The target is a fatty acid-binding protein-like protein from Psoroptidia, and the sequence may be one domain of it.

Target: MAQVIPNDERFFGKFKLISSDNFDAFLKEIGVGFMQRKAANLASPDLELIKEEDGWTTIKVKTPIKNVVNRFKLGEFFQETRVDGKVCKSKVTFEPPNKFIQMQWDDNLEIKYVREFVDNKINVTSTCNGVECLRVYERADK

Starting binder, a 76-residue minibinder: HLTFDERAEANLRRAFRLGRELKRAREEGRPEEAARTARQIERTLDRIEADLKANGVDPDDVRGVMLYLSGLANPI

Structure prediction before any mutation:
């Protein structure tokens, strides 16, 4: 059954990272090296979520190093490159009324990201092998 | 006397600050400032790499972080 992205402005726009809990442990669990973990902890990314035509969604992760841009449709697999350079397969589904669930796989790992939109914030819960990280973004546009 | 960990973090913070400065200089059309900032980034990355190697950091970790940081001089 094909999922339809809600036509709801709260799921789109610009967001700034305002808190991060247990991110180092999560990155360690997925195999990111010590110095890469230090760099990632310092990057403090911004997110931009854009509704495209024909069901596509663009997610931009903005850091001082580079902008990472991905496009996806709900329920369809897509390929992306993780921060450590590993190529992964992902799928995003919508859990009404306010959650987007991303599953991400490589050869050895299954990673889950739950993006929950509450008020002007996104609560992003990242999980791998029982190690859980919470990162919170706050809306930065009007 | 900074520890290795403290020095590594300080150098990374400097690299990220310079990356933001470079992006701003390019966006505002200041090519001489951009060129100076790019050279500062390059020197900071060389220092980071040398320090990691001198402290016995796993070569794969060194390569990975230096590849990641190379984007500072060529932002998208």
């Amino acid at each position: 059954m094909a999922q339809v992205i809600p036509n709801d402005e709260r799921f789109f726009g610009k967001f700034k990272l305002i808190s991060s809990d247990n991110f180092d442990a999560f990155l360690k669990e997925i195999g990111v090296g010590f110095m890469q973990r230090k760099a990632a902890n310092l990057a403090s990314p911004d997110l931009e979520l854009i509704k495209e035509e024909d069901g596509w969604t663009t997610i931009k992760v903005k850091t001082p190093i580079k902008n990472v841009v991905n496009r996806f449709k709900l329920g369809e697999f897509f390929q992306e490159t993780r921060v450590d350079g590993k190529v992964c397969k992902s799928k995003v589904t919508f859990e009404p009324p306010n959650k987007f669930i991303q599953m991400q796989w490589d050869d050895n790992l299954e990673i889950k990201y739950v993006r929950e939109f509450v008020d002007n914030k996104i609560n992003v819960t990242s999980t791998c092998n029982g190690v859980e990280c919470l990162r919170v973004y706050e809306r930065a546009d009007k | 006397h900074l520890t290795f960990d403290e020095r590594a973090e300080a150098n990374l913070r400097r690299a990220f600050r310079l990356g933001r400065e470079l992006k701003r200089a390019r966006e505002e059309g200041r090519p001489e400032e951009a060129a100076r900032t790019a050279r500062q980034i390059e020197r900071t990355l060389d220092r980071i790499e040398a320090d990691l190697k001198a402290n016995g950091v796993d070569p794969d970790d060194v390569r990975g972080v230096m590849l990641y940081l190379s984007g500072l001089a060529n932002p998208i």

Nothing here was measured: the structures are computed, and each change in binding reflects how a structure prediction model scores that variant's interface.

## R13E/L52P

Would R13E/L52P be considered an affinity-maturing change? The baseline is the starting design. Its Arg13, on helix 1, packs against the target's Leu42, and its Leu52, on helix 2, packs against the target's Met35.

Result: No, it is predicted to erode affinity, by a plain margin. The baseline stays as it was. The model gives no reliable pose for the mutant, so its new contacts are unknown. Proline tends to break helices, which may be part of the problem, but the two mutations can't be separated.

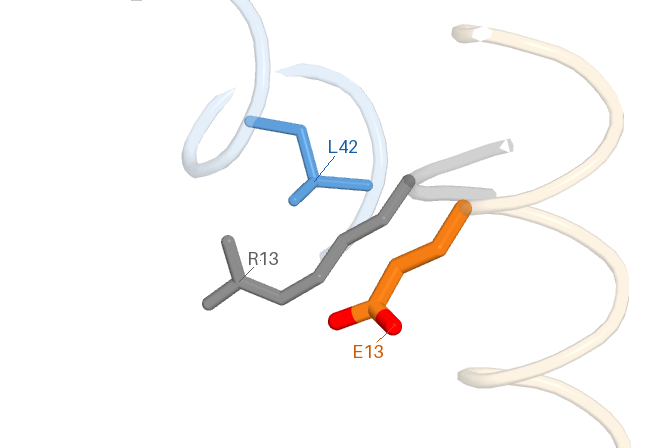
R13E, with the old side chain in gray, the new one in orange and the target's Leu42 in blue. These views use one predicted model apiece and draw its polar contacts as dashes; the discussion ignores those that don't recur across predictions.

## Y68Q

Evaluate Y68Q: better binder, worse binder, or equivalent? The binder's Tyr68, on helix 3, packs against Ala39, Ile65 and Val83 of the target.

Result: Equivalent, as predicted. The baseline is kept. Gln68 gives up the aromatic packing, but its side chain hydrogen-bonds to the backbone of the target's Val83. That new bond probably offsets the lost hydrophobic contact.

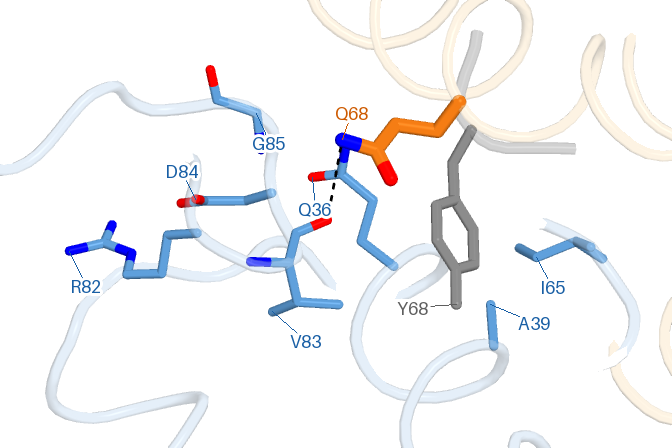
Y68Q beside the target's Ala39, Ile65 and Val83.

## K23V

Does K23V disrupt the binder's association with the target? Lys23 lies on helix 1 of the binder and has no steady contact with the target in the baseline.

Result: No, association is predicted to be unaffected, and the baseline doesn't change. Val23 finds no steady contact either. With nothing lost or gained at this position, a flat outcome is what one would expect.

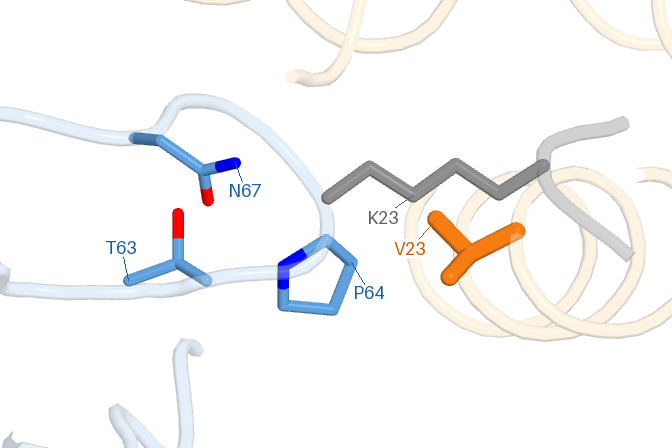
K23V near the target's Thr63, Pro64 and Asn67.

## Y68F/L69Y

Good or bad for binding: Y68F/L69Y? Both residues are on helix 3 of the binder. Tyr68 packs against the target's Ala39, Ile65 and Val83, while its neighbor Leu69 only grazes Ile65.

Result: Bad, according to the prediction, and plainly so. The baseline holds. The mutant's pose is too uncertain to read contacts from. Y68F removes only a hydroxyl, whereas L69Y adds both bulk and polarity, so the second may matter more, but this pair can't settle it.

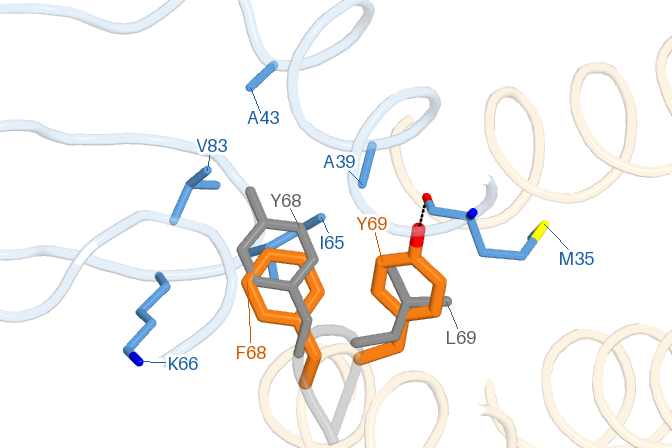
Y68F and L69Y near the target's Ala39, Ile65 and Val83.

## F16N/D61S

Does the F16N/D61S variant bind the target more tightly than the baseline does? The binder's Phe16, on helix 1, packs against Ala39, Leu42, Ala43, Pro64 and Ile65 of the target. Asp61, at helix 3, packs against Gly33, and its side chain hydrogen-bonds to the backbone of Phe34 and Met35.

Result: No, it is predicted to bind far less tightly, and the baseline remains. The model doesn't settle on a trustworthy pose. Asn16 is small and polar where a large aromatic met a mostly hydrophobic surface, which likely hurts. Serine is also shorter than aspartate and carries no charge, so either mutation could contribute.

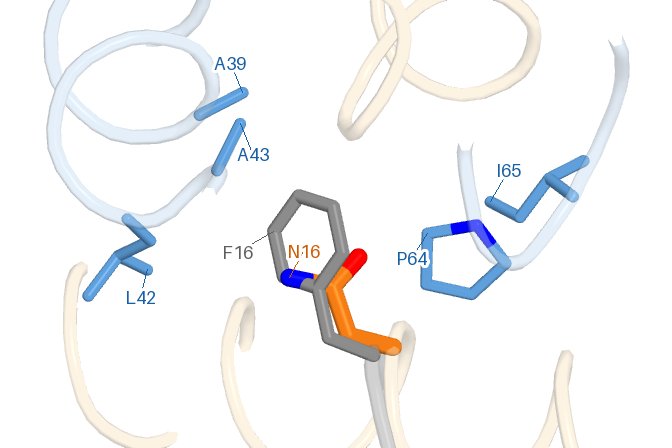
F16N facing the target's Ala39, Leu42, Ala43, Pro64 and Ile65.

## L12A/L72M

Would L12A/L72M be considered an affinity-maturing change? Leu12, on helix 1 of the binder, packs against the target's Met35, Lys38 and Leu42. Leu72, in the binder's C-terminal loop, packs against Pro64 and Ile65.

Result: No, the model expects it to erode affinity, by a plain margin. The baseline is unchanged. No dependable pose emerges, so the new contacts can't be described. Alanine has much less surface to offer than leucine, a likely cost, though the share owed to L72M is unknown.

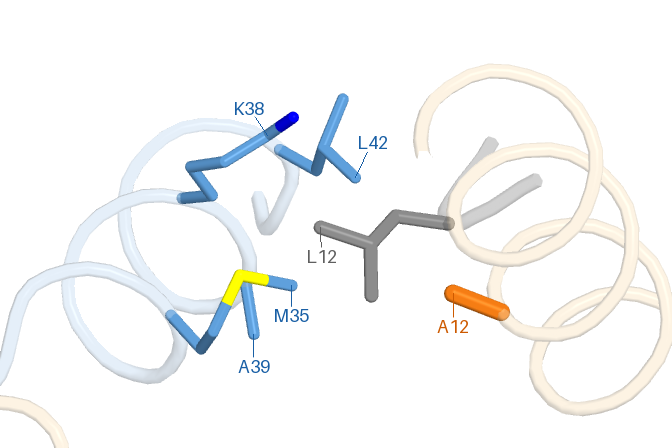
L12A beside the target's Met35, Lys38 and Leu42.

## R20Y

Evaluate R20Y: better binder, worse binder, or equivalent? The binder's Arg20, on helix 1, packs against the target's Pro64.

Result: Equivalent, by prediction, so the baseline stays. Tyr20 keeps the packing on Pro64, and its side chain adds a hydrogen bond to the backbone of Ala43. The contacts don't explain why that extra bond brings no predicted gain.

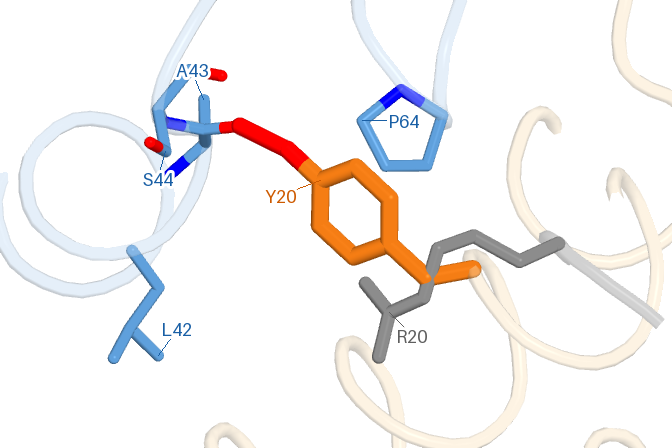
R20Y near the target's Ala43 and Pro64.

## L72F/A73V

Does L72F/A73V disrupt the binder's association with the target? Both mutations fall in the C-terminal loop. Leu72 packs against the target's Pro64 and Ile65; Ala73 has no steady contact.

Result: No, association is predicted to be promoted, and by a large margin. This mutant becomes the new baseline, carrying Phe72 and Val73 forward. Phe72 packs on the same two target residues, Val73 still touches nothing steadily, and the binder's Tyr68 now also packs on Gln36. The larger aromatic ring probably covers Pro64 and Ile65 better, but the pair alone doesn't show which mutation matters.

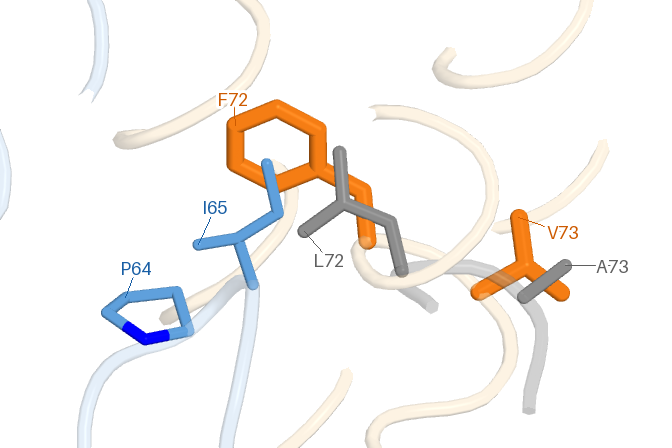
L72F and A73V near the target's Pro64 and Ile65.

## L52M

Good or bad for binding: L52M? The binder's Leu52, on helix 2, packs against the target's Met35.

Result: Neither good nor bad, the model predicts, and the baseline is retained. Met52 packs on Met35 just as Leu52 did, although the binder's pose shifts somewhat. Leucine and methionine are both hydrophobic and similar in size, which likely makes this an easy swap.

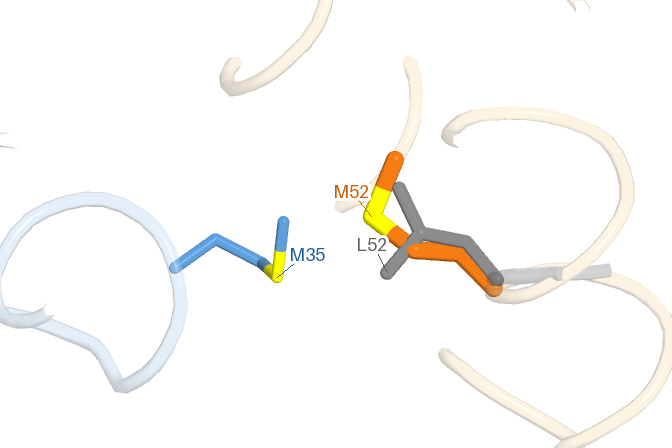
L52M facing the target's Met35.

## G71Y

Does the G71Y variant bind the target more tightly than the baseline does? Gly71, in the binder's C-terminal loop, comes only lightly against the target's Pro64 and Ile65.

Result: No, far less tightly, according to the prediction. The baseline stands. Tyr71 packs on the target's Lys66, and the whole pose shifts. Glycine has no side chain, so a bulky tyrosine probably doesn't fit here without moving the binder.

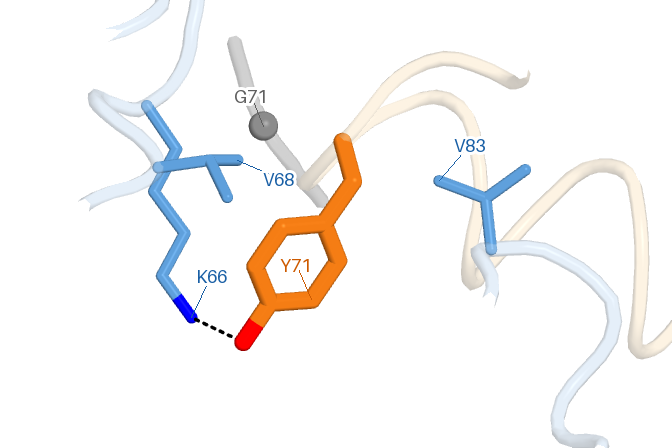
G71Y near the target's Lys66, Val68 and Val83, with the old binder laid onto the new pose.

## F72L

Would F72L be considered an affinity-maturing change? This mutation returns position 72 to leucine while leaving Val73 in place. In the baseline, Phe72 packs against the target's Pro64 and Ile65.

Result: No, it is predicted to erode affinity severely, and the baseline keeps Phe72. Leu72 packs on the same two residues, so the list of contacts doesn't explain the drop. The likely difference is size: leucine offers less surface than phenylalanine. The earlier gain therefore depends on Phe72, and Val73 doesn't preserve it alone.

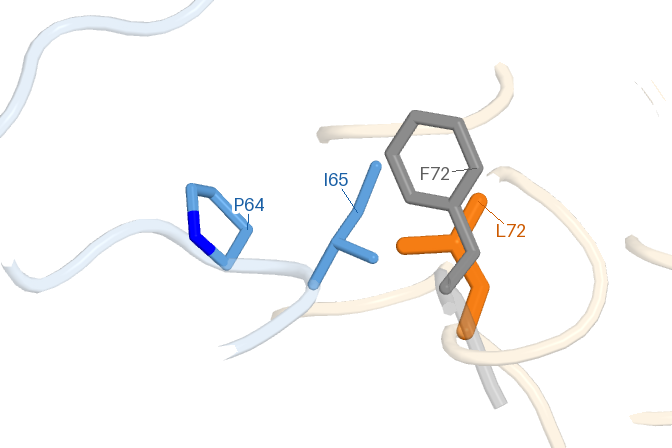
F72L beside the target's Pro64 and Ile65.

## L69E

Evaluate L69E: better binder, worse binder, or equivalent? Leu69, on helix 3 of the binder, makes only slight contact with the target's Ile65.

Result: Worse binder, by a large predicted margin. The baseline isn't replaced. Glu69 has no steady contact, and the pose shifts. The binder's Phe16 loses Ala43, while Ile48 gains packing on Met35 and the backbone of Pro75 hydrogen-bonds to Arg115. A negative charge is probably a poor substitute for a hydrophobic side chain near Ile65.

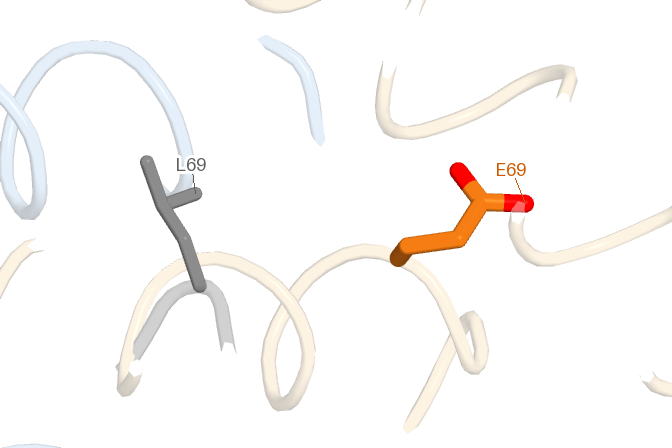
L69E, with the old binder laid onto the new pose and no target residue close enough to be drawn.

## V65Y/G71V

Does V65Y/G71V disrupt the binder's association with the target? The binder's Val65, on helix 3, packs against the target's Met35. Gly71, in the loop, lightly touches Pro64 and Ile65.

Result: Yes, association is predicted to be badly disrupted, so the baseline carries on. The pose is too unsure to yield contacts. Both mutations add bulk, which may crowd the interface. G71Y was costly by itself, but here the blame can't be divided.

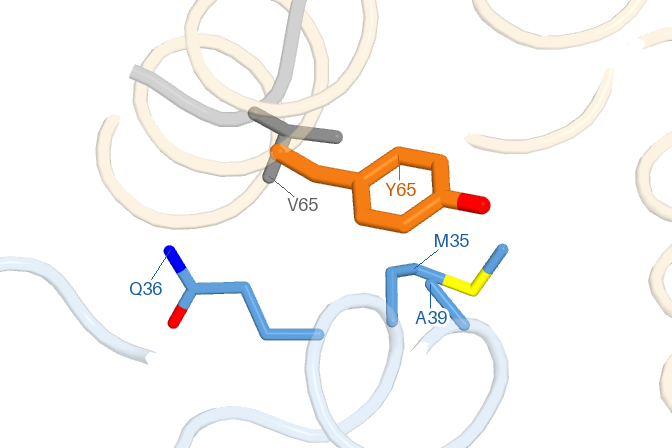
V65Y near the target's Met35, Gln36 and Ala39.

## F16K/Y68W

Good or bad for binding: F16K/Y68W? The binder's Phe16 packs against the target's Ala39, Leu42, Ala43, Pro64 and Ile65. Tyr68 packs against Gln36, Ile65 and Val83.

Result: Bad, and strongly so, in the model's estimate. The baseline is untouched. The mutant's contacts can't be read with confidence. Placing a positive charge where Phe16 met hydrophobic residues is a likely cost; the effect of Trp68 remains hidden behind it.

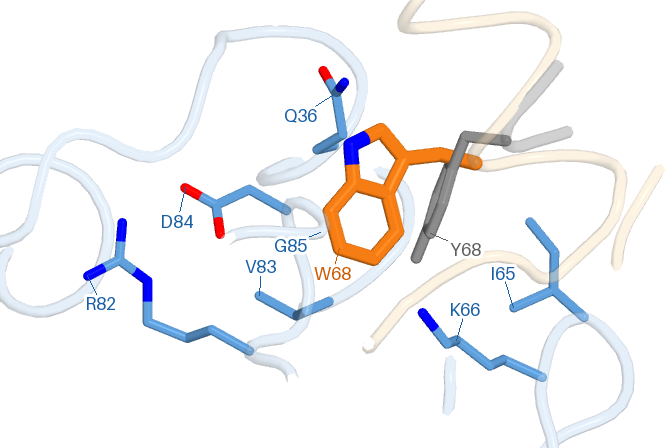
Y68W near the target's Gln36, Ile65 and Val83, laid onto the earlier design's pose.

## L12Y

Does the L12Y variant bind the target more tightly than the baseline does? The binder's Leu12, on helix 1, packs against the target's Met35, Lys38 and Ala39.

Result: Yes, far more tightly, the model predicts. L12Y joins Phe72 and Val73 in the new baseline. Tyr12 packs on Lys38, Ala39 and Leu42, and its side chain hydrogen-bonds to the backbone of Met35. The binder's Phe4 also packs on Met35. Tyrosine probably suits this spot because it pairs a broad ring with a polar hydroxyl, which leucine lacks.

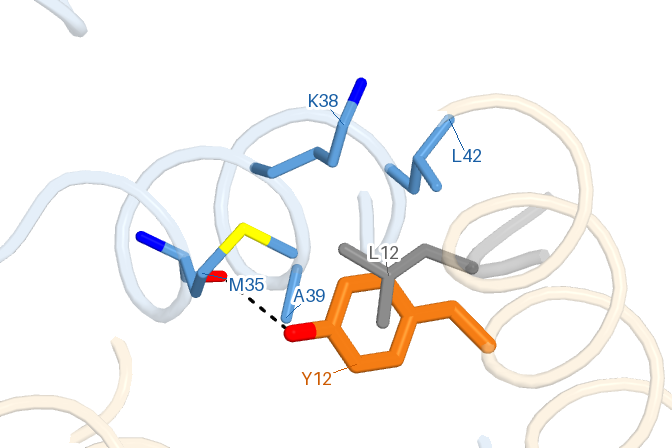
L12Y beside the target's Met35, Lys38, Ala39 and Leu42.

## F16K

Would F16K be considered an affinity-maturing change? In the baseline, the binder's Phe16 packs against the target's Leu42, Ala43, Pro64 and Ile65.

Result: No, it is predicted to erode affinity by a large margin. The baseline retains Phe16. Lys16 still packs on Pro64 and hydrogen-bonds to Ser44 and the backbone of Leu42. Elsewhere, the binder's Ile41 gains Ile65, but Arg13 loses Leu42 and Ile76 loses Phe23. The new polar bonds apparently don't repay the lost hydrophobic packing.

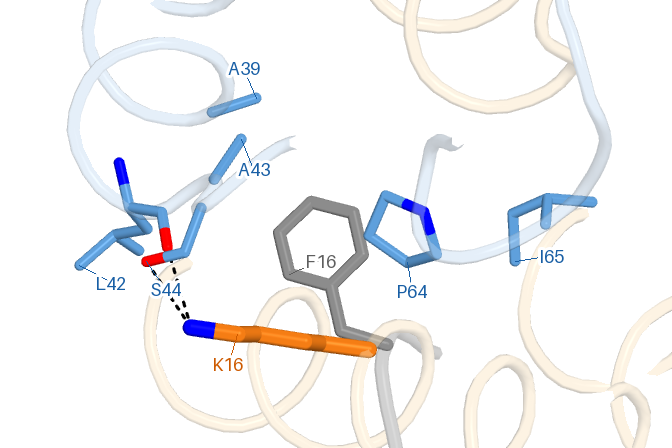
F16K near the target's Leu42, Ala43, Ser44, Pro64 and Ile65.

## F16E/L69F

Evaluate F16E/L69F: better binder, worse binder, or equivalent? The binder's Phe16 packs against the target's Leu42, Ala43, Pro64 and Ile65, while Leu69 brushes Ala39, Ile65 and Lys66.

Result: Worse binder, by a wide predicted margin, and the baseline persists. Glu16 packs only on Pro64, while Phe69 packs on Ala39 and Ile65. The binder's Glu9 gains Leu42, but Arg13 loses it, Tyr68 loses Gln36 and Pro75 loses Thr63. A charge at position 16 again seems a poor match for this hydrophobic patch, though L69F isn't tested alone.

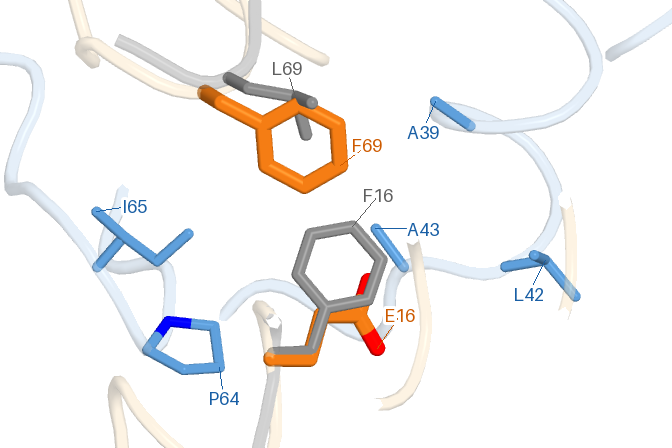
F16E and L69F near the target's Ala39, Leu42, Ala43, Pro64 and Ile65.

## F4W/A15N

Does F4W/A15N disrupt the binder's association with the target? Both residues are on helix 1. The binder's Phe4 packs against the target's Met35, and Ala15 lightly touches Ile65.

Result: Yes, association is predicted to be strongly disrupted. The baseline is preserved. Trp4 still packs on Met35, while Asn15 just reaches Pro64. Glu9 gains Leu42 and Ile41 gains Ile65, but Phe16 loses Ile65. Polar Asn15 may sit poorly in hydrophobic surroundings, yet the contacts don't fully explain so large a drop.

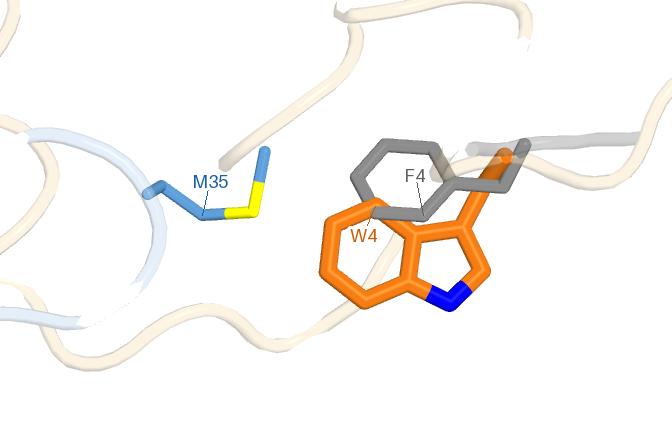
F4W facing the target's Met35.

## D5N/A15Q

Good or bad for binding: D5N/A15Q? The binder's Asp5, on helix 1, forms a salt bridge with the target's Lys38. Ala15 lightly touches Ile65.

Result: Bad, by a large margin, in the prediction. The baseline is not displaced. Asn5 only grazes Phe34 and Lys38, while Gln15 packs on Ile65. Glu9 gains Leu42 and Lys23 gains Pro64. Asparagine has no charge to pair with Lys38, a likely loss, but A15Q may share the blame.

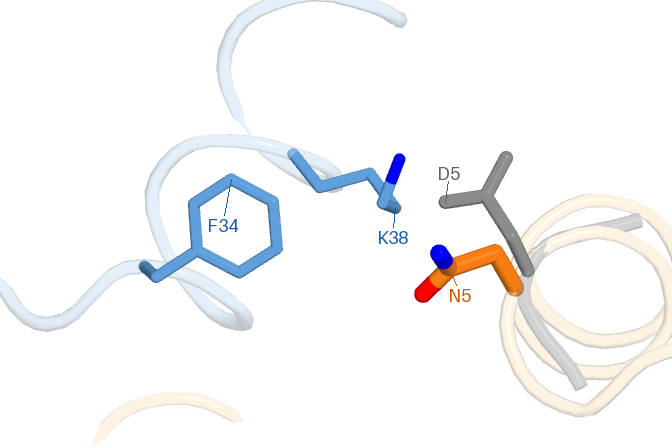
D5N near the target's Phe34 and Lys38.

## The final design

The best predicted binder is the starting design with L12Y, L72F and A73V, and it is expected to bind far better than the start.

Final binder: HLTFDERAEANYRRAFRLGRELKRAREEGRPEEAARTARQIERTLDRIEADLKANGVDPDDVRGVMLYLSGFVNPI

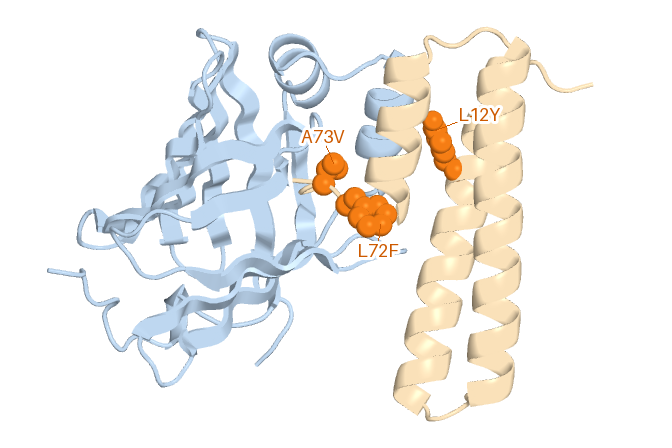
The whole final complex, with the target in pale blue, the binder in pale orange and the side chains that differ from the start as orange spheres.

## What this target wants from a binder

The predictions favor a large aromatic at position 16, set against the target's Leu42, Ala43, Pro64 and Ile65. Every polar or charged replacement tried there came out far worse, and F16K did so alone. At position 12 they favor tyrosine, which combines packing with a hydrogen bond to the backbone of Met35. At position 72 they favor phenylalanine over leucine; the separate value of Val73 is untested.

Position 52 needs a hydrophobic side chain for Met35, and leucine or methionine will do. Asp5 and Asp61 look worth keeping for Lys38 and the backbone around Met35, though each was changed only alongside another residue. Position 68 tolerated glutamine in the starting design, but that swap wasn't retried later.

The predictions advise against a charge at position 69 and bulk at position 71. They also give reason for caution with polar residues at position 15, where both attempts came with a second mutation. Overall, they favor broad hydrophobic cover over Pro64 and Ile65, with polar groups kept where they can pair with Lys38 or the exposed backbone near Met35.